Q: The target is the BRCT domain of DNA ligase from Mycobacterium leprae.

Target sequence: SVLPTCEGLTIVVTGSLAGFSRDDAKEAIVARGGKVAGSVSKKIAYVVVGDLPGYKYDKAVELGVPILNEDGFRLLLEQGPPVQQVVD

Starting nanobody, numbered sequentially: QVQLVESGGGLVQAGGSLRLSCAASGFDIDVWRMEWYRQAPGKEREGVAVLSEYGHGTRYADSVKGRFTISRDNAKNTVYLQMNSLKPEDTAVYYCNVFKEREDEDDLDYWGQGTQVTVSA

Co-folded model of the target and the binder:
Amino acid sequence: SVLPTCEGLTIVVTGSLAGFSRDDAKEAIVARGGKVAGSVSKKIAYVVVGDLPGYKYDKAVELGVPILNEDGFRLLLEQGPPVQQVVD
Amino acid sequence: QVQLVESGGGLVQAGGSLRLSCAASGFDIDVWRMEWYRQAPGKEREGVAVLSEYGHGTRYADSVKGRFTISRDNAKNTVYLQMNSLKPEDTAVYYCNVFKEREDEDDLDYWGQGTQVTVSA
């Protein structure tokens, strides 16, 4: 009964989220068609960064992987990746 | 072999205090991330307190700031949650979690079995 807003996405989580344990965040991603990885690589769609993040945050910055904070993560779960809107 | 043994839960009146302990064996707690979570009946599990790797930082849920303190005693290999000014809303099963990110291997993530805290009016 949830939309597959994470379909085709592989996501890494690091740090501590206020509204999710690490397991809760993983379950939320999987329920929406996503995959959770333990390591950051260039194929990762997003790294979700909570408070006091670990080494994976540094790796995401190094490799240029897009980063979401908790609000961005909630938006991703609800609406999926941003859609470029063509106005003309 | 990693083992976590939680203790210190129980029944306490509102306004009272409890100290939860999470005794660890099989690793050195000063290099691991330590967290406390809680889950009340009918509610989702929520994060309560974090002590980051190497003890460099702490974070608390807004609902417990100023009342709860996470700490560690490296000599006893134990992490604590000091809970003061307890409220009925703090009633929950409290879980200890230890976590370590690893560069080229799976992360390590261990949970205690939980300890019940009940705060009566």

A: All structures and effects here are computed, not measured by experiment.

Q: The first trial is V50N/E101V. The binder's Val50, in CDR2, rests against target Leu52. Its Glu101, in CDR3, hydrogen-bonds to target Thr14 and the backbone of Tyr55 and Lys56. What happens to affinity?

A: Predicted affinity falls sharply, and no reliable pose emerges. Losing either a nonpolar contact or those hydrogen bonds could be responsible.

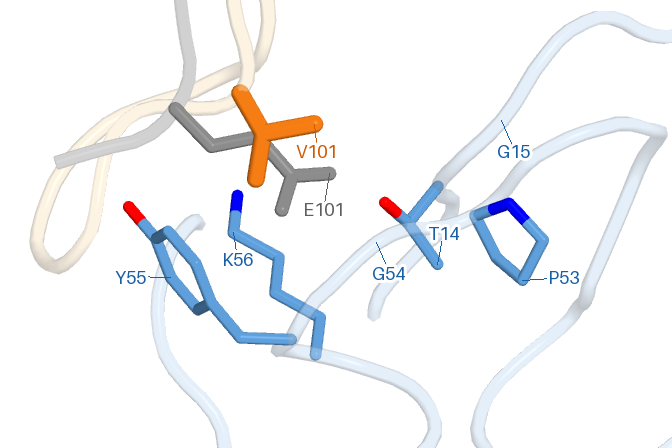
E101V near target Thr14, Tyr55 and Lys56, with the old side chain gray, the new one orange and target residues blue. Only one of the repeated predictions is pictured each time, with dashes for its possible hydrogen bonds; the text counts only contacts that most of the models share.

Q: In E53K/E103D, CDR2's Glu53 only grazes target Gly54, while CDR3's Glu103 lies against target Tyr55. Is the binder stickier?

A: No, it is predicted to be less sticky, with an uncertain pose. The charge reversal and the shortening cannot be judged separately.

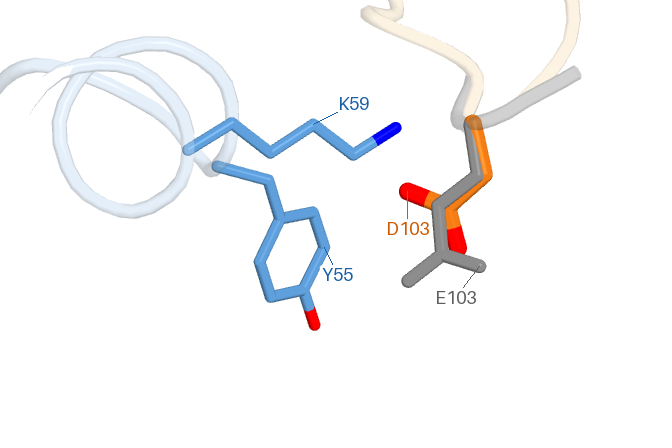
E103D near target Tyr55 and Lys59.

Q: F99E/E103D pairs that shortening with replacing CDR3's Phe99, which leans on target Arg22. Does binding survive intact?

A: No, modelled binding weakens greatly, leaving no dependable pose. Glutamate might pair with arginine, but it sacrifices the ring's packing surface. E103D could also contribute.

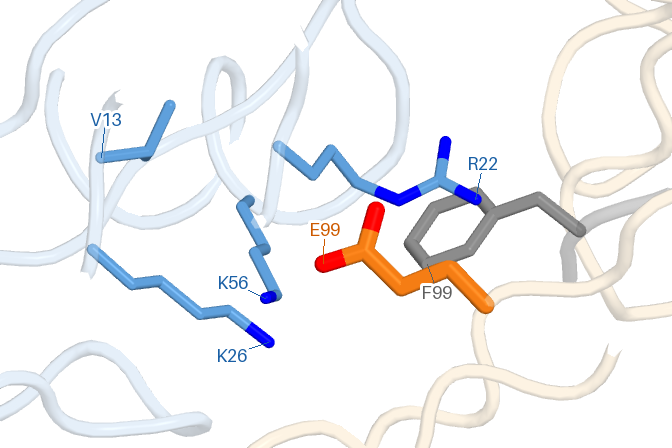
F99E near target Arg22, Lys26 and Lys56.

Q: E46Y changes a framework glutamate with no consistent target contact. Does it favour binding or disfavour it?

A: Neither, the predictions suggest. The tyrosine reaches target Gly19, perhaps too small a contact to matter alone.

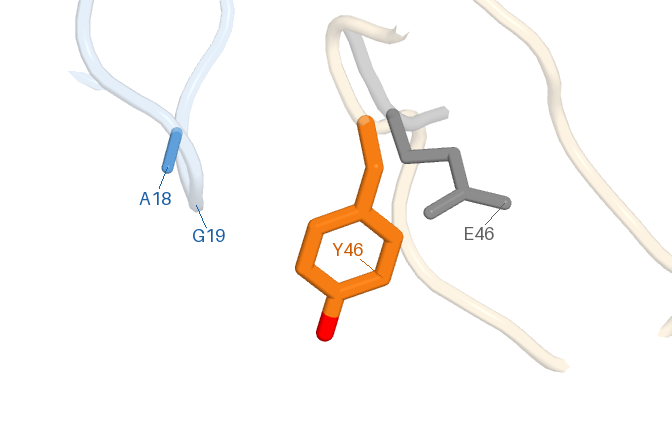
E46Y near target Ala18 and Gly19.

Q: D107T replaces a CDR3 aspartate that forms a salt bridge with target Lys56. Is affinity gained or lost against the best design so far?

A: It is predicted to be lost. Threonine hardly reaches Lys56, and the binder's Asn97 and Glu101 lose hydrogen bonds. A new backbone bond from binder Arg102 to Lys56 apparently cannot replace the charge pair.

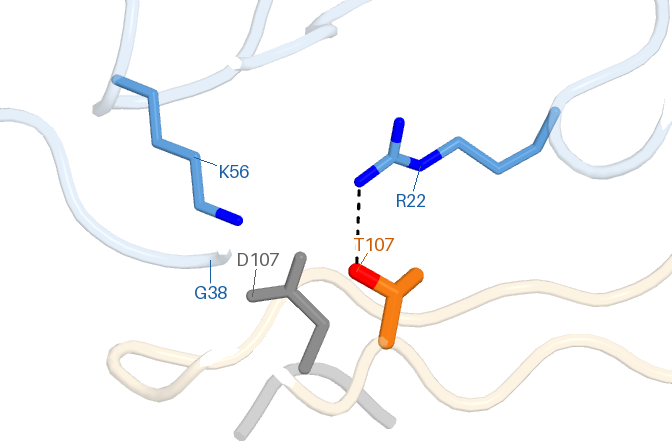
D107T near target Arg22 and Lys56.

Q: E103Y puts a ring where glutamate meets target Tyr55. Is this variant predicted to bind more strongly?

A: No, it appears comparable. Tyrosine also lies against Tyr55, so either side chain seems to supply enough surface.

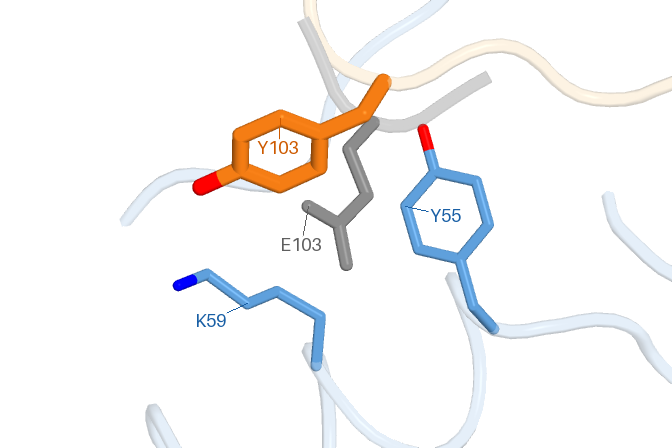
E103Y near target Tyr55 and Lys59.

Q: E101N alone alters the glutamate bonded to target Thr14, Tyr55 and Lys56. How does affinity respond?

A: Computed affinity drops steeply, with no convincing pose. Asparagine is polar but shorter and neutral, so glutamate's reach, charge or both probably matter.

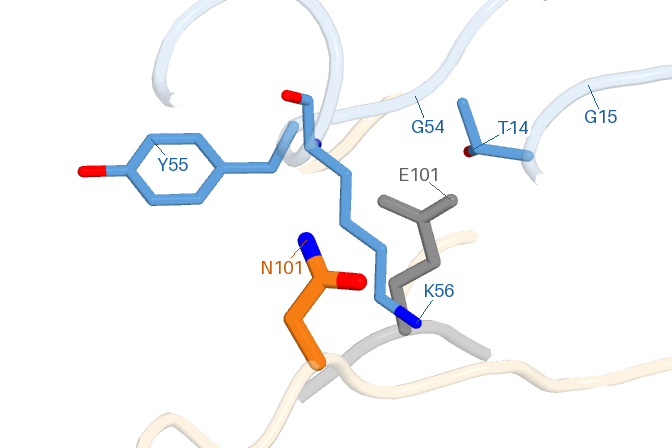
E101N near target Thr14, Tyr55 and Lys56.

Q: N97Q/E103Y revisits the contact with target Tyr55 and lengthens CDR3's Asn97, which hydrogen-bonds to target Arg22. Does that make the binder stickier?

A: No, about equally sticky in the model. Tyr103 keeps its contact, but Gln97 only brushes Arg22, and binder Asp109 loses its salt bridge there. Those two links seem dispensable.

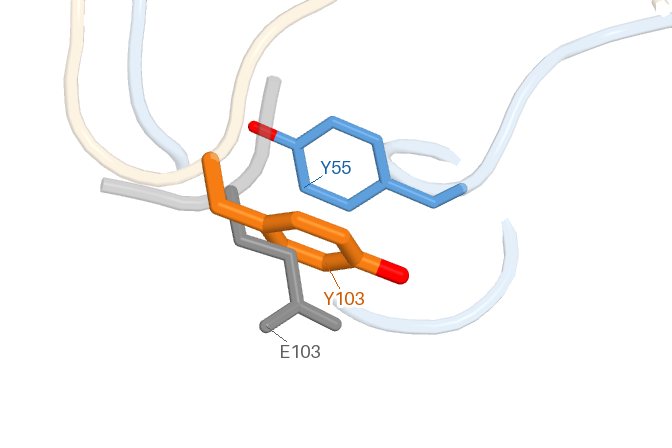
E103Y beside target Tyr55.

Q: E101S/D107W replaces both the acid bonded to target Thr14 and the acid paired with target Lys56. Does binding hold up?

A: No, it is predicted to weaken greatly, and the pose is unresolved. Serine is short and tryptophan bulky and uncharged, so probably neither reproduces the original bonds.

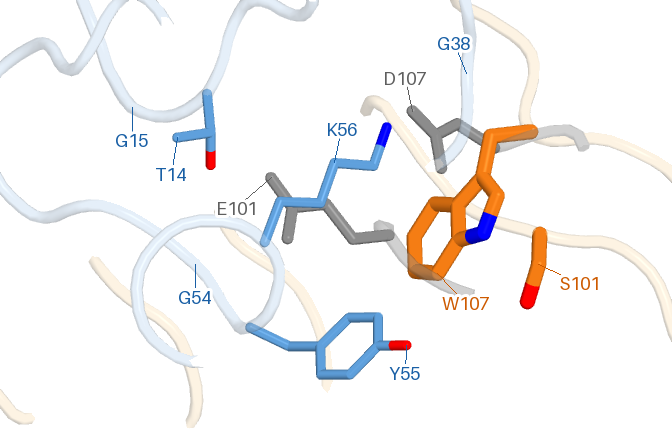
E101S/D107W laid onto the earlier design's pose, near target Thr14, Tyr55 and Lys56.

Q: G47E adds a side chain to a framework glycine that just skims target Ala18. Is that favourable or unfavourable?

A: Neither, by prediction. Glu47 hydrogen-bonds to target Ser16, but Arg33 in the binder's CDR1 loses contacts with target Gly15, Asp51 and Leu52. Gains and losses may cancel.

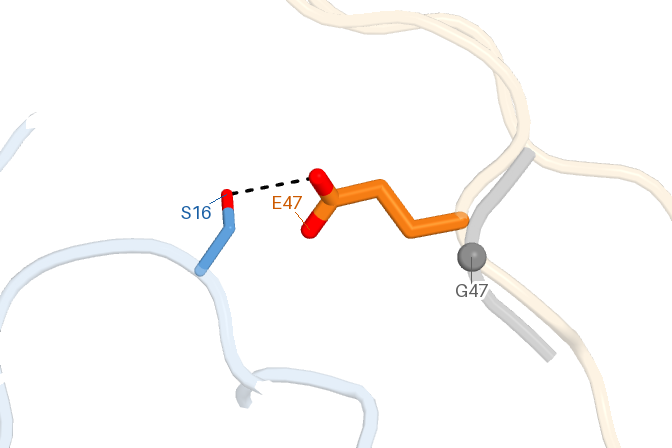
G47E beside target Ser16.

Q: In S52N/D109N, CDR2's Ser52 touches target Leu52. CDR3's Asp109 pairs with target Arg22 but sits near the like-charged Asp23. Does the variant gain or lose affinity?

A: Neither; computed affinity is conserved. Asn52 still touches Leu52, and Asn109 trades the salt bridge for a hydrogen bond to Asp23. Relief from repulsion may offset the lost bonds.

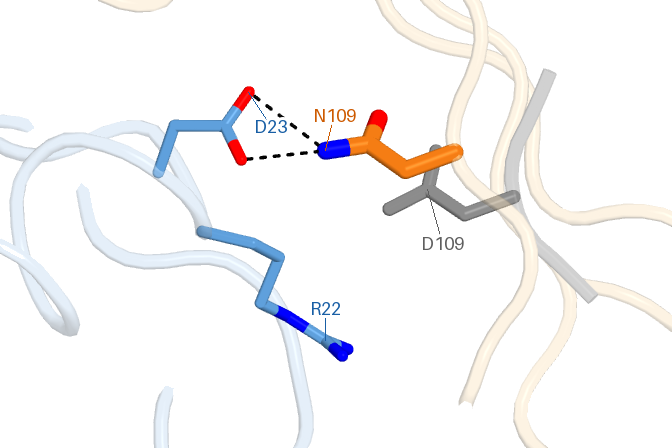
D109N near target Arg22 and Asp23.

Q: E103D/D107N shortens the residue against target Tyr55 and neutralizes the partner of target Lys56. Is stronger binding predicted?

A: No, it appears weaker, with no trustworthy pose. That fits a need for charge at 107, although E103D may share the blame.

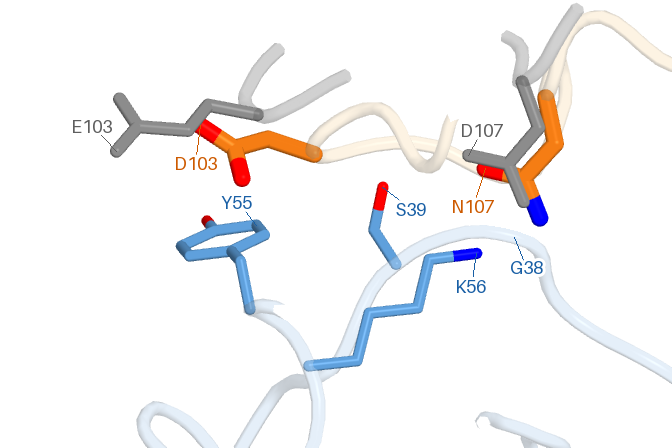
E103D/D107N laid onto the earlier design's pose, near target Tyr55 and Lys56.

Q: V50G removes the side chain resting on target Leu52. What is the effect on affinity?

A: Predicted affinity decreases, and the pose becomes uncertain. Glycine probably leaves a gap beside the leucine and may loosen the binder's strand.

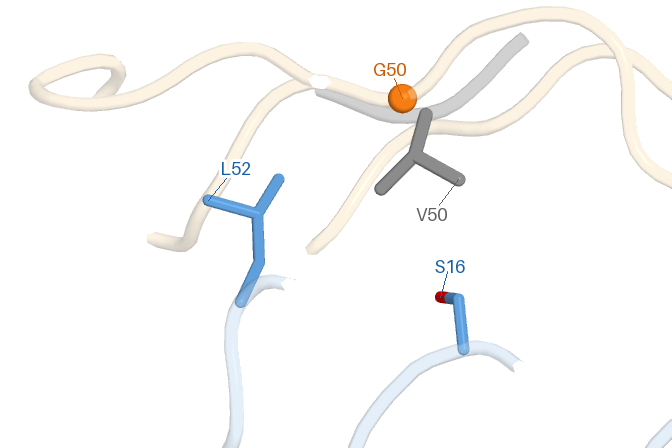
V50G near target Ser16 and Leu52.

Q: E46Y/D109Q changes the uninvolved framework glutamate and the aspartate beside target Arg22 and Asp23. Is this binder stickier?

A: Yes, stickier by prediction, and it becomes the best design so far. Tyr46 covers target Ala18 and Gly19, while Gln109 hydrogen-bonds to Asp23 instead of repelling it. E46Y alone changed little, which points to the glutamine or the combination.

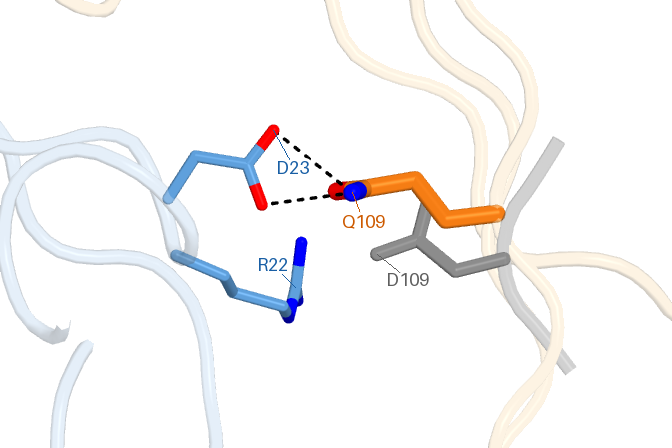
D109Q near target Arg22 and Asp23.

Q: On that design, G47L replaces a glycine whose backbone now hydrogen-bonds to that of target Ala18. Does binding survive?

A: Yes, and it is predicted to improve, so the edit is kept. Leucine preserves the bond and nestles against target Ser16, Leu17 and Ala18. Its nonpolar bulk probably fits this loop better than glutamate did, though that was tried on the starting design.

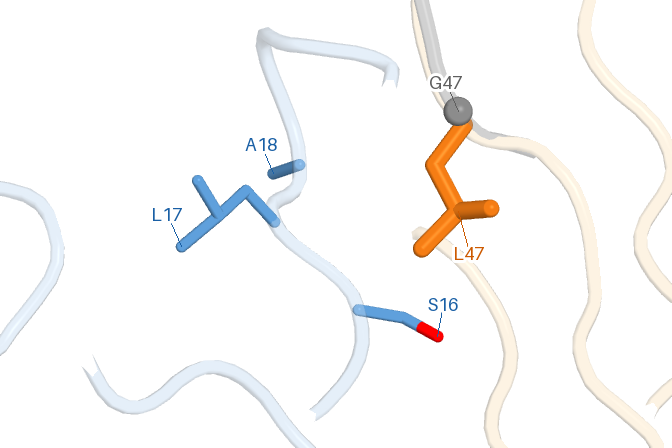
G47L near target Ser16, Leu17 and Ala18.

Q: Y46W/F99L changes the binder's rings lying on target Gly19 and Arg22, respectively. Does it favour binding?

A: The predictions say it does, and both edits carry forward. Trp46 spans Ala18 and Gly19, and Leu99 stays against Arg22. The binder's framework Tyr37 gains hydrogen bonds to the backbone of target Leu17 and Phe20. The loop may sit more snugly, but neither edit can take sole credit.

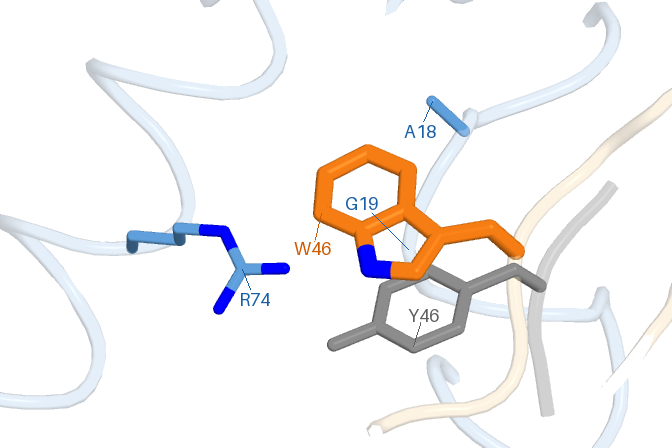
Y46W near target Ala18, Gly19 and Arg74.

Q: Q109D restores aspartate where glutamine now lies against target Arg22 and Asp23, bonding to the latter's backbone. Is affinity gained or lost against the best design so far?

A: It is lost in the model, so glutamine stays. Aspartate faces Asp23 without regaining its salt bridge, and binder Tyr37 loses its new bonds. Repulsion plausibly shifts the fit.

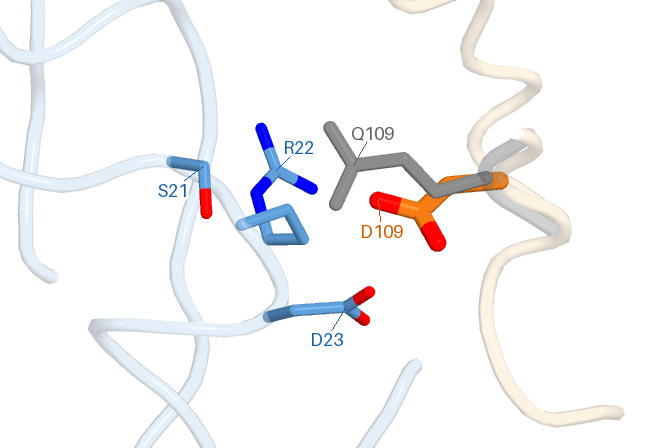
Q109D near target Ser21, Arg22 and Asp23.

Q: Which design is best overall?

A: The one carrying E46W/G47L/F99L/D109Q relative to the start. It is predicted to bind far better, though confidence in its interface is only moderate.

Final sequence: QVQLVESGGGLVQAGGSLRLSCAASGFDIDVWRMEWYRQAPGKERWLVAVLSEYGHGTRYADSVKGRFTISRDNAKNTVYLQMNSLKPEDTAVYYCNVLKEREDEDDLQYWGQGTQVTVSA

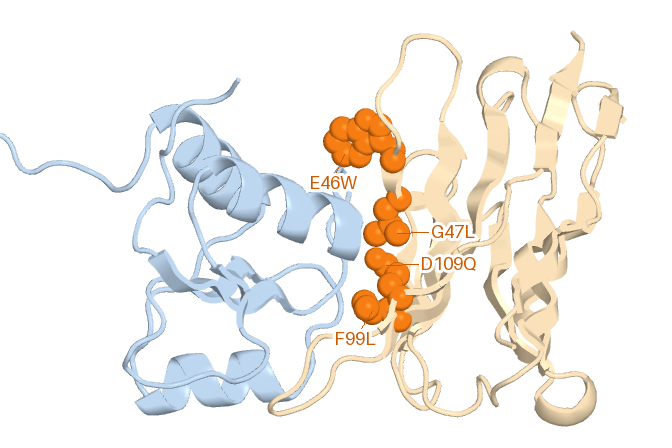
The final complex, with the target pale blue, the binder pale orange and side chains that differ from the start as orange spheres.

Q: What does this target want from a binder?

A: The predictions favour covering the target loop from Ser16 to Ser21 with framework residues: leucine at 47, a large aromatic at 46, and Tyr37 bonding to the backbone. Target Leu52 suits a nonpolar partner, Val50, with the binder's Arg33 and Ser52 alongside.

In CDR3, they favour keeping Glu101, which in the final model bonds to target Thr14 and pairs with Arg22, and Asp107, which pairs with Arg22 and Lys56. Leucine or phenylalanine at 99 packs against Arg22, glutamine at 109 suits Asp23, and either glutamate or tyrosine at 103 serves Tyr55.

They disfavour shortening and neutralizing Glu101, removing the charge at 107, stripping the side chain at 50, and placing aspartate at 109. Aspartate at 103 and glutamate at 99 are suspect, but appear only alongside other edits.